The target is a restriction endonuclease from Paenibacillaceae.

Target sequence: MSGKLTDTQLITADLHSLSGTDFERLMESYYKDQGYSVERIGGSGDSEVDLILRGKEGYKIAVQCKRWKQNVRNDTVLRLKAGKQVHGCYDAWIVTTSNFTNFARRDAERLNIKLINGIALENKLNAWKKKKRV

Starting nanobody, numbered sequentially along the chain: QVQLQESGGGLVQPGGSLRLSCAASGFISKIQMLRWYRQAPGEEREFVAFININTGGTNYADSVKGRFTISRDNGKNTLYLQMNSLKPEDTAVYFCVARLSINKDSWGQGTQVTVSS

The two are predicted to dock like this:
């Protein structure tokens, strides 16, 4: 594909039209503006972790970004638990443009993994867009 | 359920010191993290200090590094914040905060610290 979307194009794009890589870029920009230090885990085809965040409290958060049409299943949750440990993260989050299966929600609760579905994500991004247009 | 009770706040002159305490009770085995936060009038709550319960590792907001020390009492469920070289901008209500799960925090009622000449 030729040409990267600009930051403005990313922010205004339909979430479901973004490539997986562009969705990761959007989430990186979002979390940076929320005050996180963000490291992208790029270039690995087998990584279960897309971003590593450090918030104000200083511990690392492993984030997996899933731009998917279908609901995220529990095997994704289980794999992120392993990726969290590999990267030395204290917390792990899954952010998706879609939703989660019931088994994914159950396993995430048991494993103390935060889940952010597409509706919650759109609400966060809409609030963020309002602030940026000041 | 977990109950958090802060103490040790008060009025102090610039350059002075205070030691805050936070006693945790109830289902304390559920606590994953312990932290201090503060809130000045008209401001949002601000992170102050964190202690990792398992490793004892600590982290601090840049505004308090070198002046504040977070610690825990060995064998007791008490969290401390030693505050030295206090400045007027440290004036705030200080909260003890426990994480019970990734989606649930328990907050104390807070203790007032006022730094004024």
């Amino acid at each position: 594909m030729s040409g990267k979307l600009t930051d403005t194009q990313l922010i205004t794009a339909d979430l479901h039209s973004l490539s997986g890589t562009d969705f990761e870029r959007l989430m990186e920009s979002y979390y940076k503006d929320q005050g996180y230090s963000v490291e992208r885990i790029g270039g690995s085809g087998d990584s279960e972790v897309d971003l590593i965040l450090r918030g104000k409290e200083g511990y690392k958060i492993a984030v997996q970004c899933k731009r998917w049409k279908q609901n995220v299943r529990n095997d994704t949750v289980l794999r992120l638990k392993a990726g969290k440990q590999v990267h030395g993260c204290y917390d792990a989050w899954i952010v998706t443009t879609s939703n989660f299966t019931n088994f994914a929600r159950r396993d995430a609760e048991r494993l103390n993994i935060k889940l952010i579905n597409g509706i919650a994500l759109e609400n966060k991004l809409n609030a963020w867009k309002k602030k940026k247009r000041v | 359920q977990v109950q958090l009770q802060e103490s040790g706040g008060g009025l102090v002159q610039p350059g002075g010191s205070l030691r805050l305490s936070c006693a945790a009770s109830g289902f304390i085995s559920k606590i994953q993290m312990l932290r201090w936060y503060r809130q000045a009038p008209g401001e949002e709550r601000e992170f102050v200090a964190f202690i990792n319960i398992n490793t004892g590792g600590t982290n601090y907001a840049d505004s308090v590094k070198g002046r504040f020390t977070i610690s825990r009492d060995n064998g007791k469920n008490t969290l401390y914040l030693q505050m030295n070289s206090l400045k007027p901008e440290d004036t705030a209500v200080y909260f003890c905060v426990a994480r019970l799960s990734i989606n649930k925090d328990s907050w104390g009622q807070g203790t007032q610290v006022t730094v004024s000449s």

All structures and binding effects here are computed rather than measured, and they may be mistaken.

Q: Round 1 tries Q32F in the binder's CDR1. Q32 hydrogen-bonds to target N112 and makes a backbone hydrogen bond with target Y90. Is the mutation predicted to benefit binding?

A: No, it is predicted to be highly detrimental. F32 keeps the backbone bond and lies against both target residues, but the hydrogen bond to N112 is gone. A ring probably cannot make up for the lost polar partner.

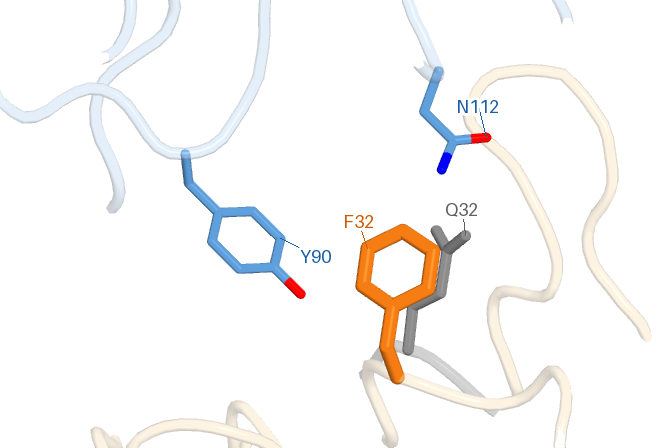
Q32F beside target Y90 and N112, with the old side chain gray, the new one orange and target residues blue. The close-ups each come from a single predicted structure, whose polar contacts are dashed; the text counts only contacts that most of the models share.

Q: Round 2 tries R35H/F50H/I102Q. Binder R35 in CDR1 forms a salt bridge with target E57, and F50 in CDR2 rests on target Y59. In CDR3, I102 nestles against target D91, N112, I113 and K114, with a backbone hydrogen bond to N112. Is this a predicted improvement on the running best?

A: No, it is a big step backward, with no reliable docking arrangement. Histidine is shorter than arginine and mostly neutral, and the other mutations make greasy contacts more polar. Any of these could be responsible.

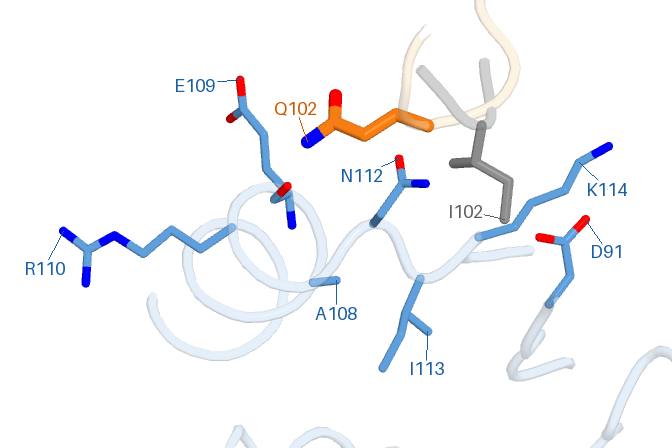
I102Q overlaid on the earlier pose, near target D91, N112, I113 and K114.

Q: Round 3 tries N52Y/N59K/N103T. In the binder's CDR2, N52 grazes target Y90 and N59 hydrogen-bonds to the backbone of target E57. N103 in CDR3 brushes target K114. Is predicted binding diminished?

A: Yes, greatly, and the variant's placement is uncertain. Lysine may be too long to reproduce the bond to E57, or tyrosine may crowd position 52, but the effects cannot be separated.

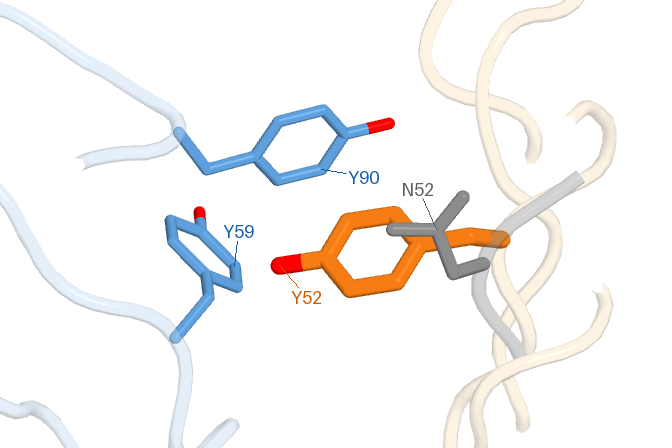
N52Y overlaid on the earlier pose, near target Y59 and Y90.

Q: Round 4 tries R35H/S101L/N103Y. Binder R35 pairs with target E57, while CDR3 residues S101 and N103 lightly touch target N112 and K114, respectively. Can this be regarded as beneficial in the prediction?

A: No, it is very detrimental, and no trustworthy complex emerges. R35H has now appeared in two poor variants, which casts suspicion on losing the charge pair, though the added CDR3 bulk could also matter.

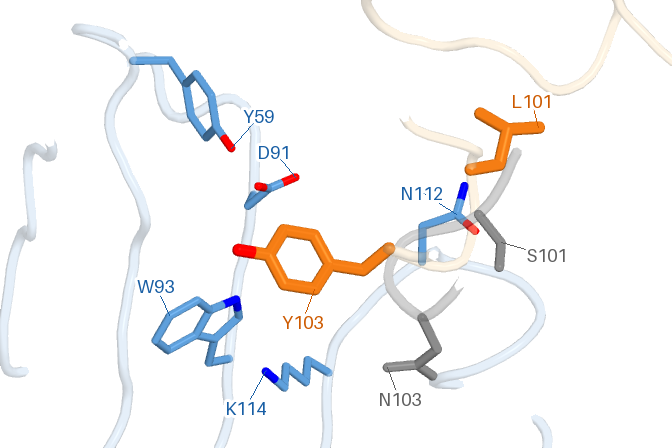
S101L and N103Y with target D91, W93, N112 and K114.

Q: Round 5 tries Q32S/M33R/F50Y. Binder Q32 bonds to target Y90 and N112, its neighbor M33 lies against target Y59 and Y90, and F50 also meets Y59. Is the variant predicted to improve on the running best?

A: No, it falls far behind and has no dependable pose. Serine may not reach N112, and the other mutations bring a charge and a hydroxyl to an aromatic patch that may prefer nonpolar company.

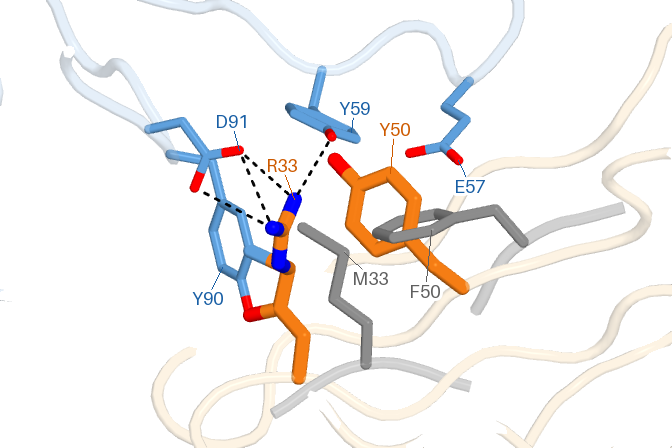
M33R and F50Y among target E57, Y59, Y90 and D91.

Q: Round 6 tries F50L/R99K/N103K. Binder F50 contacts target Y59, R99 in CDR3 forms a salt bridge with target D91, and N103 skims target K114. Does modelled binding diminish?

A: Yes, sharply, leaving the binder's position unclear. Possible causes include losing the ring at 50, shortening the charged side chain at 99 and placing a lysine near the target's own K114.

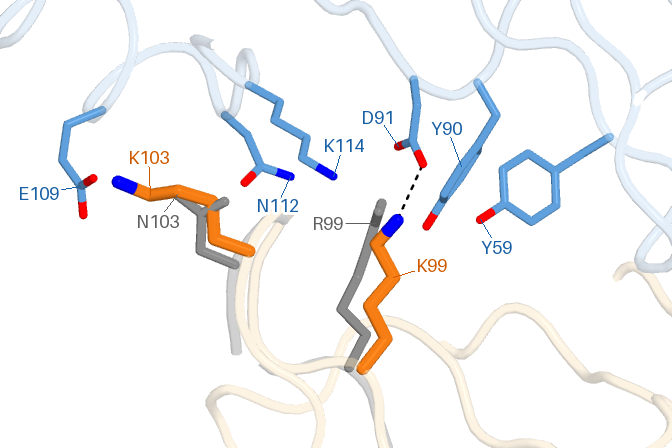
R99K and N103K near target Y90, D91, N112 and K114.

Q: Round 7 tries M33V/I102T/N103G. Binder M33 sits on target Y59 and Y90, I102 fits against target D91 and N112 through K114, and N103 just reaches K114. Is a benefit to binding expected?

A: No, the predicted harm is large, and no convincing pose is found. Every replacement is smaller, so the variant may fill the interface poorly. Glycine could also loosen CDR3.

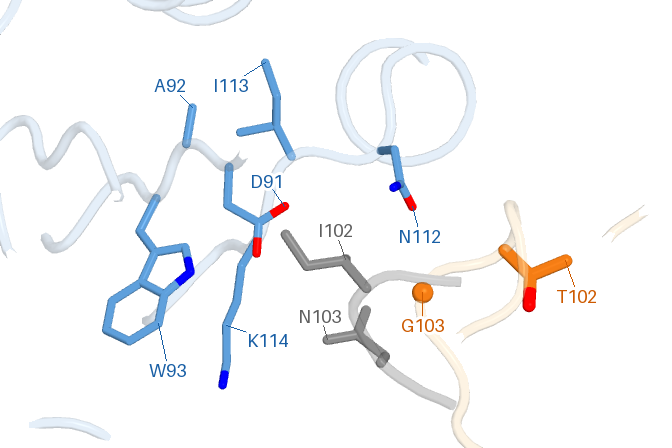
I102T and N103G overlaid on the earlier pose, near target D91, N112, I113 and K114.

Q: Round 8 tries Q32T/N52F/I102N. Binder Q32 bonds to target Y90 and N112, N52 grazes Y90, and I102 occupies its spot between target D91 and K114. Does the prediction put this ahead of the running best?

A: No, far behind. T32 hydrogen-bonds to Y90 and F52 lies against target Y59 and Y90, but T32 has no bond to N112, and N102 only brushes that residue. The losses around N112 plausibly outweigh the new aromatic contact.

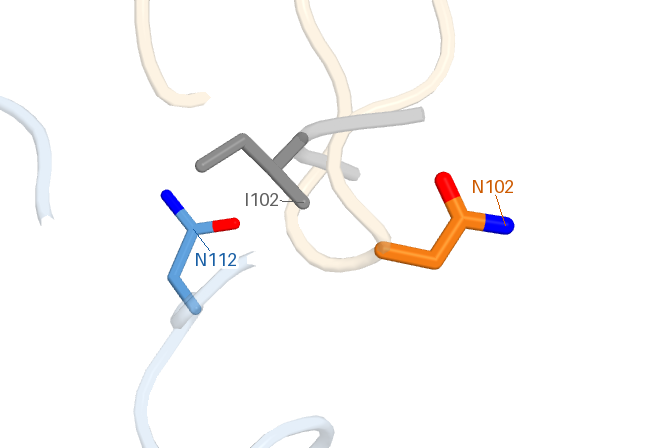
I102N near target N112, with the old binder overlaid on the new pose.

Q: Round 9 tries N54S/T55D/K104Y. Binder N54 and T55 are in CDR2, K104 is in CDR3, and none makes lasting contact with the target. Is predicted binding diminished?

A: No, it is enhanced, and the variant becomes the running best, carrying all three mutations forward. D55 lightly touches target Y90, while S54 and Y104 have no steady partner. These contacts do not explain the gain, and no single mutation can take the credit.

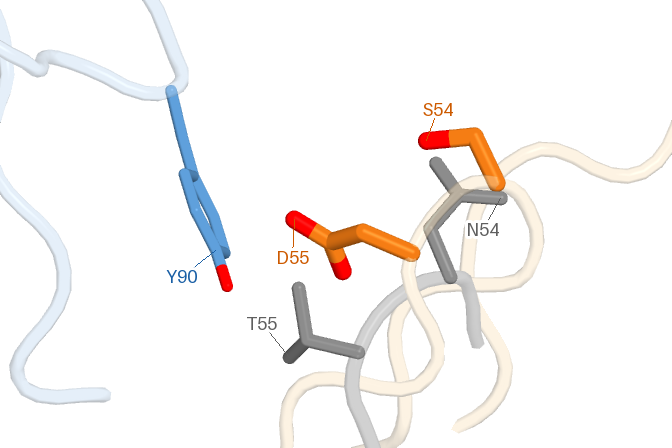
N54S and T55D near target Y90.

Q: Round 10 tries S101T, where the binder's serine skims target N112. Can it be regarded as beneficial for modelled binding?

A: No, it is inconsequential, so serine stays. T101 makes the same glancing contact, suggesting that an extra methyl group is tolerated here but has little to do.

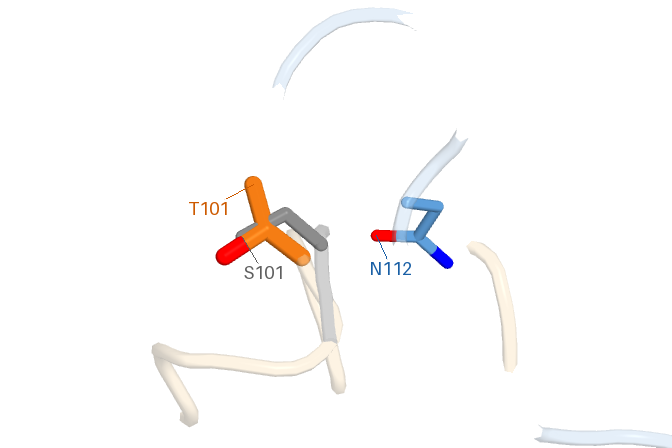
S101T beside target N112.

Q: Round 11 tries F50R/D55L/R99K. In the running best, binder F50 lies against target E57, Y59 and Y90, D55 grazes Y90, and R99 pairs with target D91. Is this a predicted improvement?

A: No, it is a step backward. R50 contacts E57 and Y59 and hydrogen-bonds to the E57 backbone, but loses Y90, as does L55. K99 keeps the salt bridge and adds contact with Y90. Elsewhere, binder Q32 regains its backbone bond with Y90, and binder N59 settles against E57. With so much gained, the contacts give no clear explanation, though losing the ring at 50 may contribute.

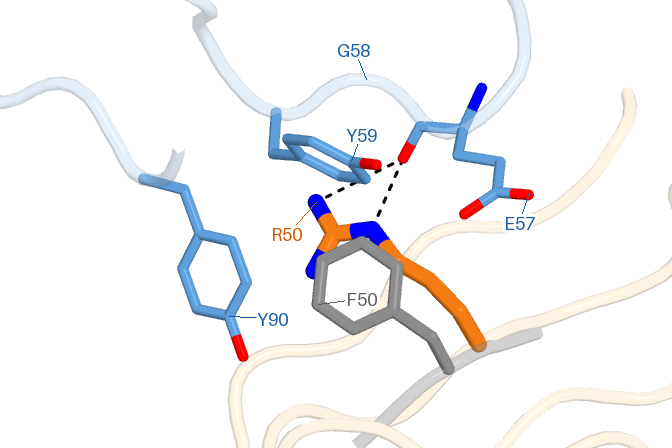
F50R with target E57, G58, Y59 and Y90.

Q: Round 12 tries D55Y/I102D/N103D. Binder D55 brushes target Y90, I102 presses against target D91 and N112 through K114, and N103 skims K114. Is binding expected to diminish?

A: Yes, severely, and the variant cannot be placed with confidence. D102 would put a negative charge beside the target's acidic D91 while removing a hydrophobic contact. That is a plausible cause, although it is not tested alone.

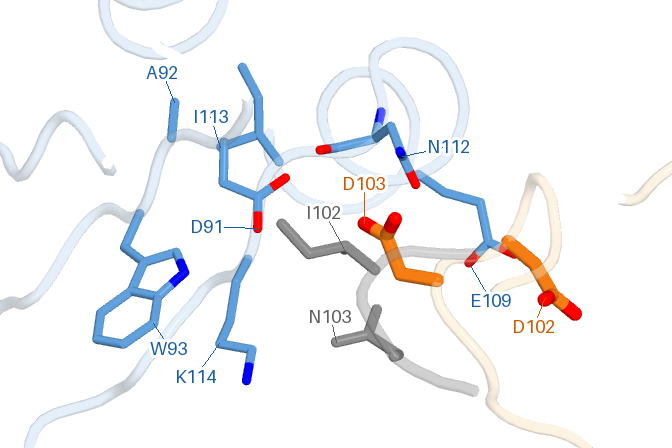
I102D and N103D overlaid on the earlier pose, near target D91, N112, I113 and K114.

Q: Round 13 tries R99M, at the binder's salt bridge to target D91. Is it predicted to benefit engagement of the target?

A: No, it is highly detrimental, and no reliable pose remains. Methionine is long and flexible but uncharged, so this single mutation suggests that pairing with D91 helps hold the binder in place.

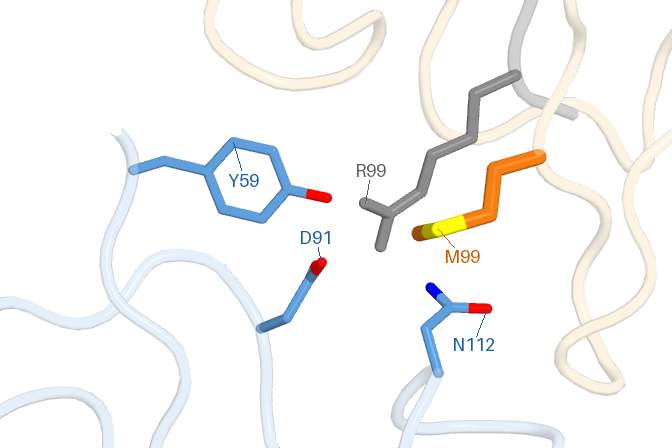
R99M near target Y59, D91 and N112.

Q: Round 14 tries G57Q in CDR2, where the binder's glycine only just meets target Y90. Does it improve on the running best in the prediction?

A: No, the two are roughly equal, and glycine is kept. Q57 finds no steady partner on the target, so this position probably lies outside the important contacts.

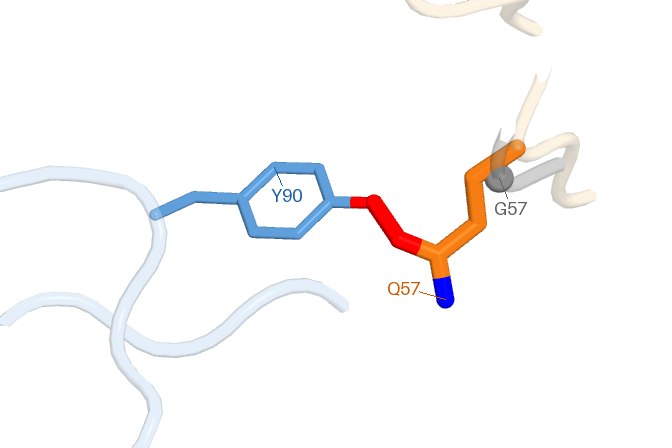
G57Q near target Y90.

Q: Round 15 tries R35K/F50M/I102L. Binder R35 lies against target E57 and forms a salt bridge with it, F50 covers target E57, Y59 and Y90, and I102 fits against target D91 and N112 through K114. Is modelled binding diminished?

A: Yes, greatly. K35 preserves both interactions with E57, but M50 only brushes E57, and L102 only grazes N112, without the backbone bond. Both replacements are hydrophobic, so shape seems to matter at one or both of these positions.

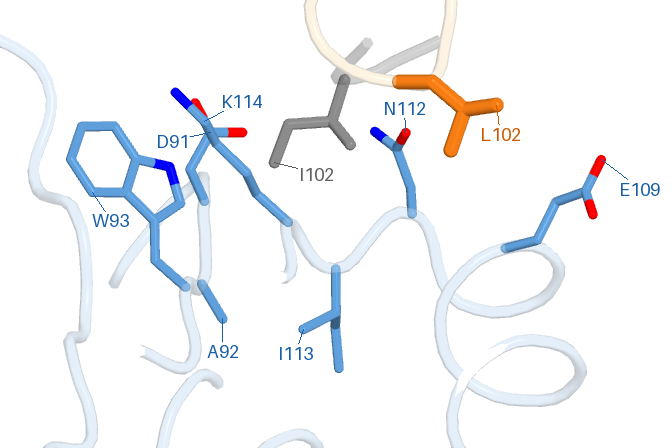
I102L near target D91, N112, I113 and K114.

Q: Round 16 tries N52I. In the running best, binder N52 rests against target Y90. Can the mutation be regarded as beneficial for predicted binding?

A: Yes, it is beneficial, and I52 joins the running best. It also rests against Y90, while binder F50 loses its contact with that ring. A compact, nonpolar side chain probably suits the tyrosine better than an amide does. The larger Y52 and F52 appeared in poor variants, but only alongside other mutations.

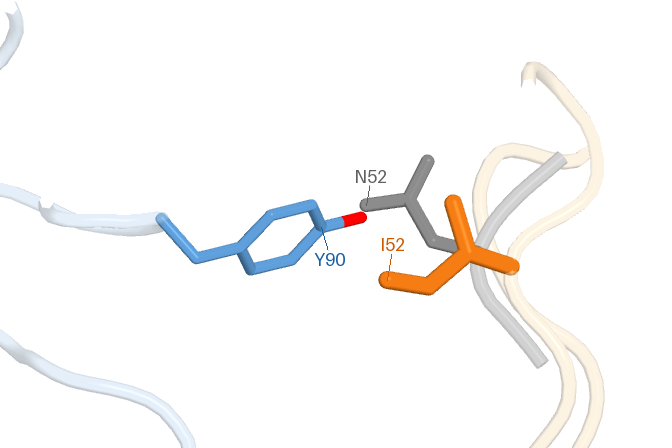
N52I beside target Y90.

Q: Round 17 tries R99N, replacing the binder arginine that pairs with target D91. Is this predicted to be an improvement on the running best?

A: No, it is a large step backward, with no credible docking arrangement. Asparagine can hydrogen-bond, but it is short and neutral. Together with R99M, this points to a need for positive charge within reach of D91.

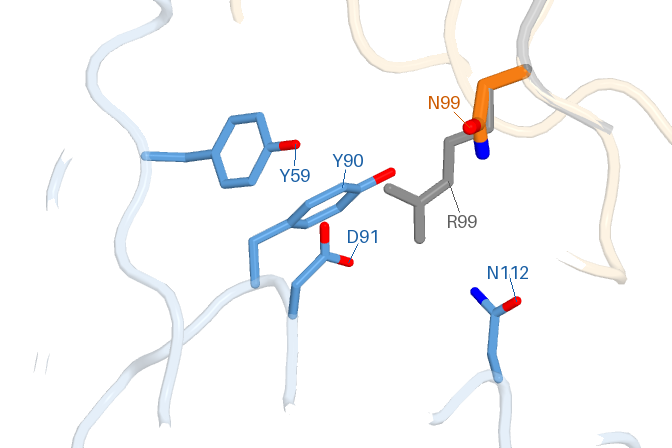
R99N overlaid on the earlier pose, near target Y59, Y90, D91 and N112.

Q: Round 18 tries K30R/G57K/L100I, in the binder's CDR1, CDR2 and CDR3, respectively. None of the old residues touches the target consistently. Is predicted binding diminished?

A: No, it is about the same, and the running best stands. The replacements also stay clear of the target, which probably explains the tolerance. Binder R99 gains contact with target Y90, to no evident benefit.

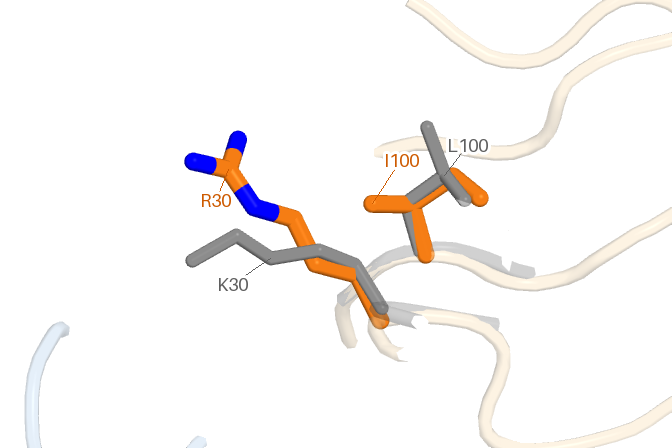
K30R and L100I, with no target residue close enough to be drawn.

The best design overall is N52I/N54S/T55D/K104Y, from rounds 9 and 16. It is predicted to bind far better than the starting nanobody, and its interface is modelled with confidence.

Its sequence is: QVQLQESGGGLVQPGGSLRLSCAASGFISKIQMLRWYRQAPGEEREFVAFIIISDGGTNYADSVKGRFTISRDNGKNTLYLQMNSLKPEDTAVYFCVARLSINYDSWGQGTQVTVSS

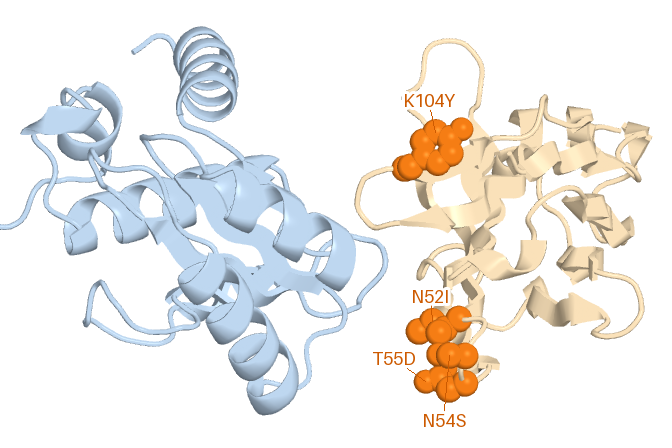
The whole final complex, with the target pale blue, the binder pale orange and side chains that differ from the start as orange spheres.

So what does this target want? The predictions favor positive charges facing its acidic residues: binder R99 for target D91, and binder R35 for target E57. Lysine can form either salt bridge, but no variant carrying it at these positions comes out ahead. Binder Y37 also hydrogen-bonds to E57, N59 bonds to its backbone, and F47 lies against target K56 and E57, though Y37 and F47 are never varied.

At the target's tyrosines, the predictions favor nonpolar side chains: binder M33 against Y59 and Y90, F50 against Y59 and E57, and I52 against Y90. Around target N112, they favor Q32 with its hydrogen bond, and I102, which makes a backbone bond to N112 and fits against D91 and the stretch from N112 to K114. The peripheral S54, D55 and Y104 are favored as a set, for reasons that remain unclear.

The changes to avoid, by these predictions, are a neutral residue at binder position 99 and phenylalanine at 32. Replacing M33, R35, F50 or I102 also looks risky, even with similar chemistry, although that evidence comes entirely from combined mutations.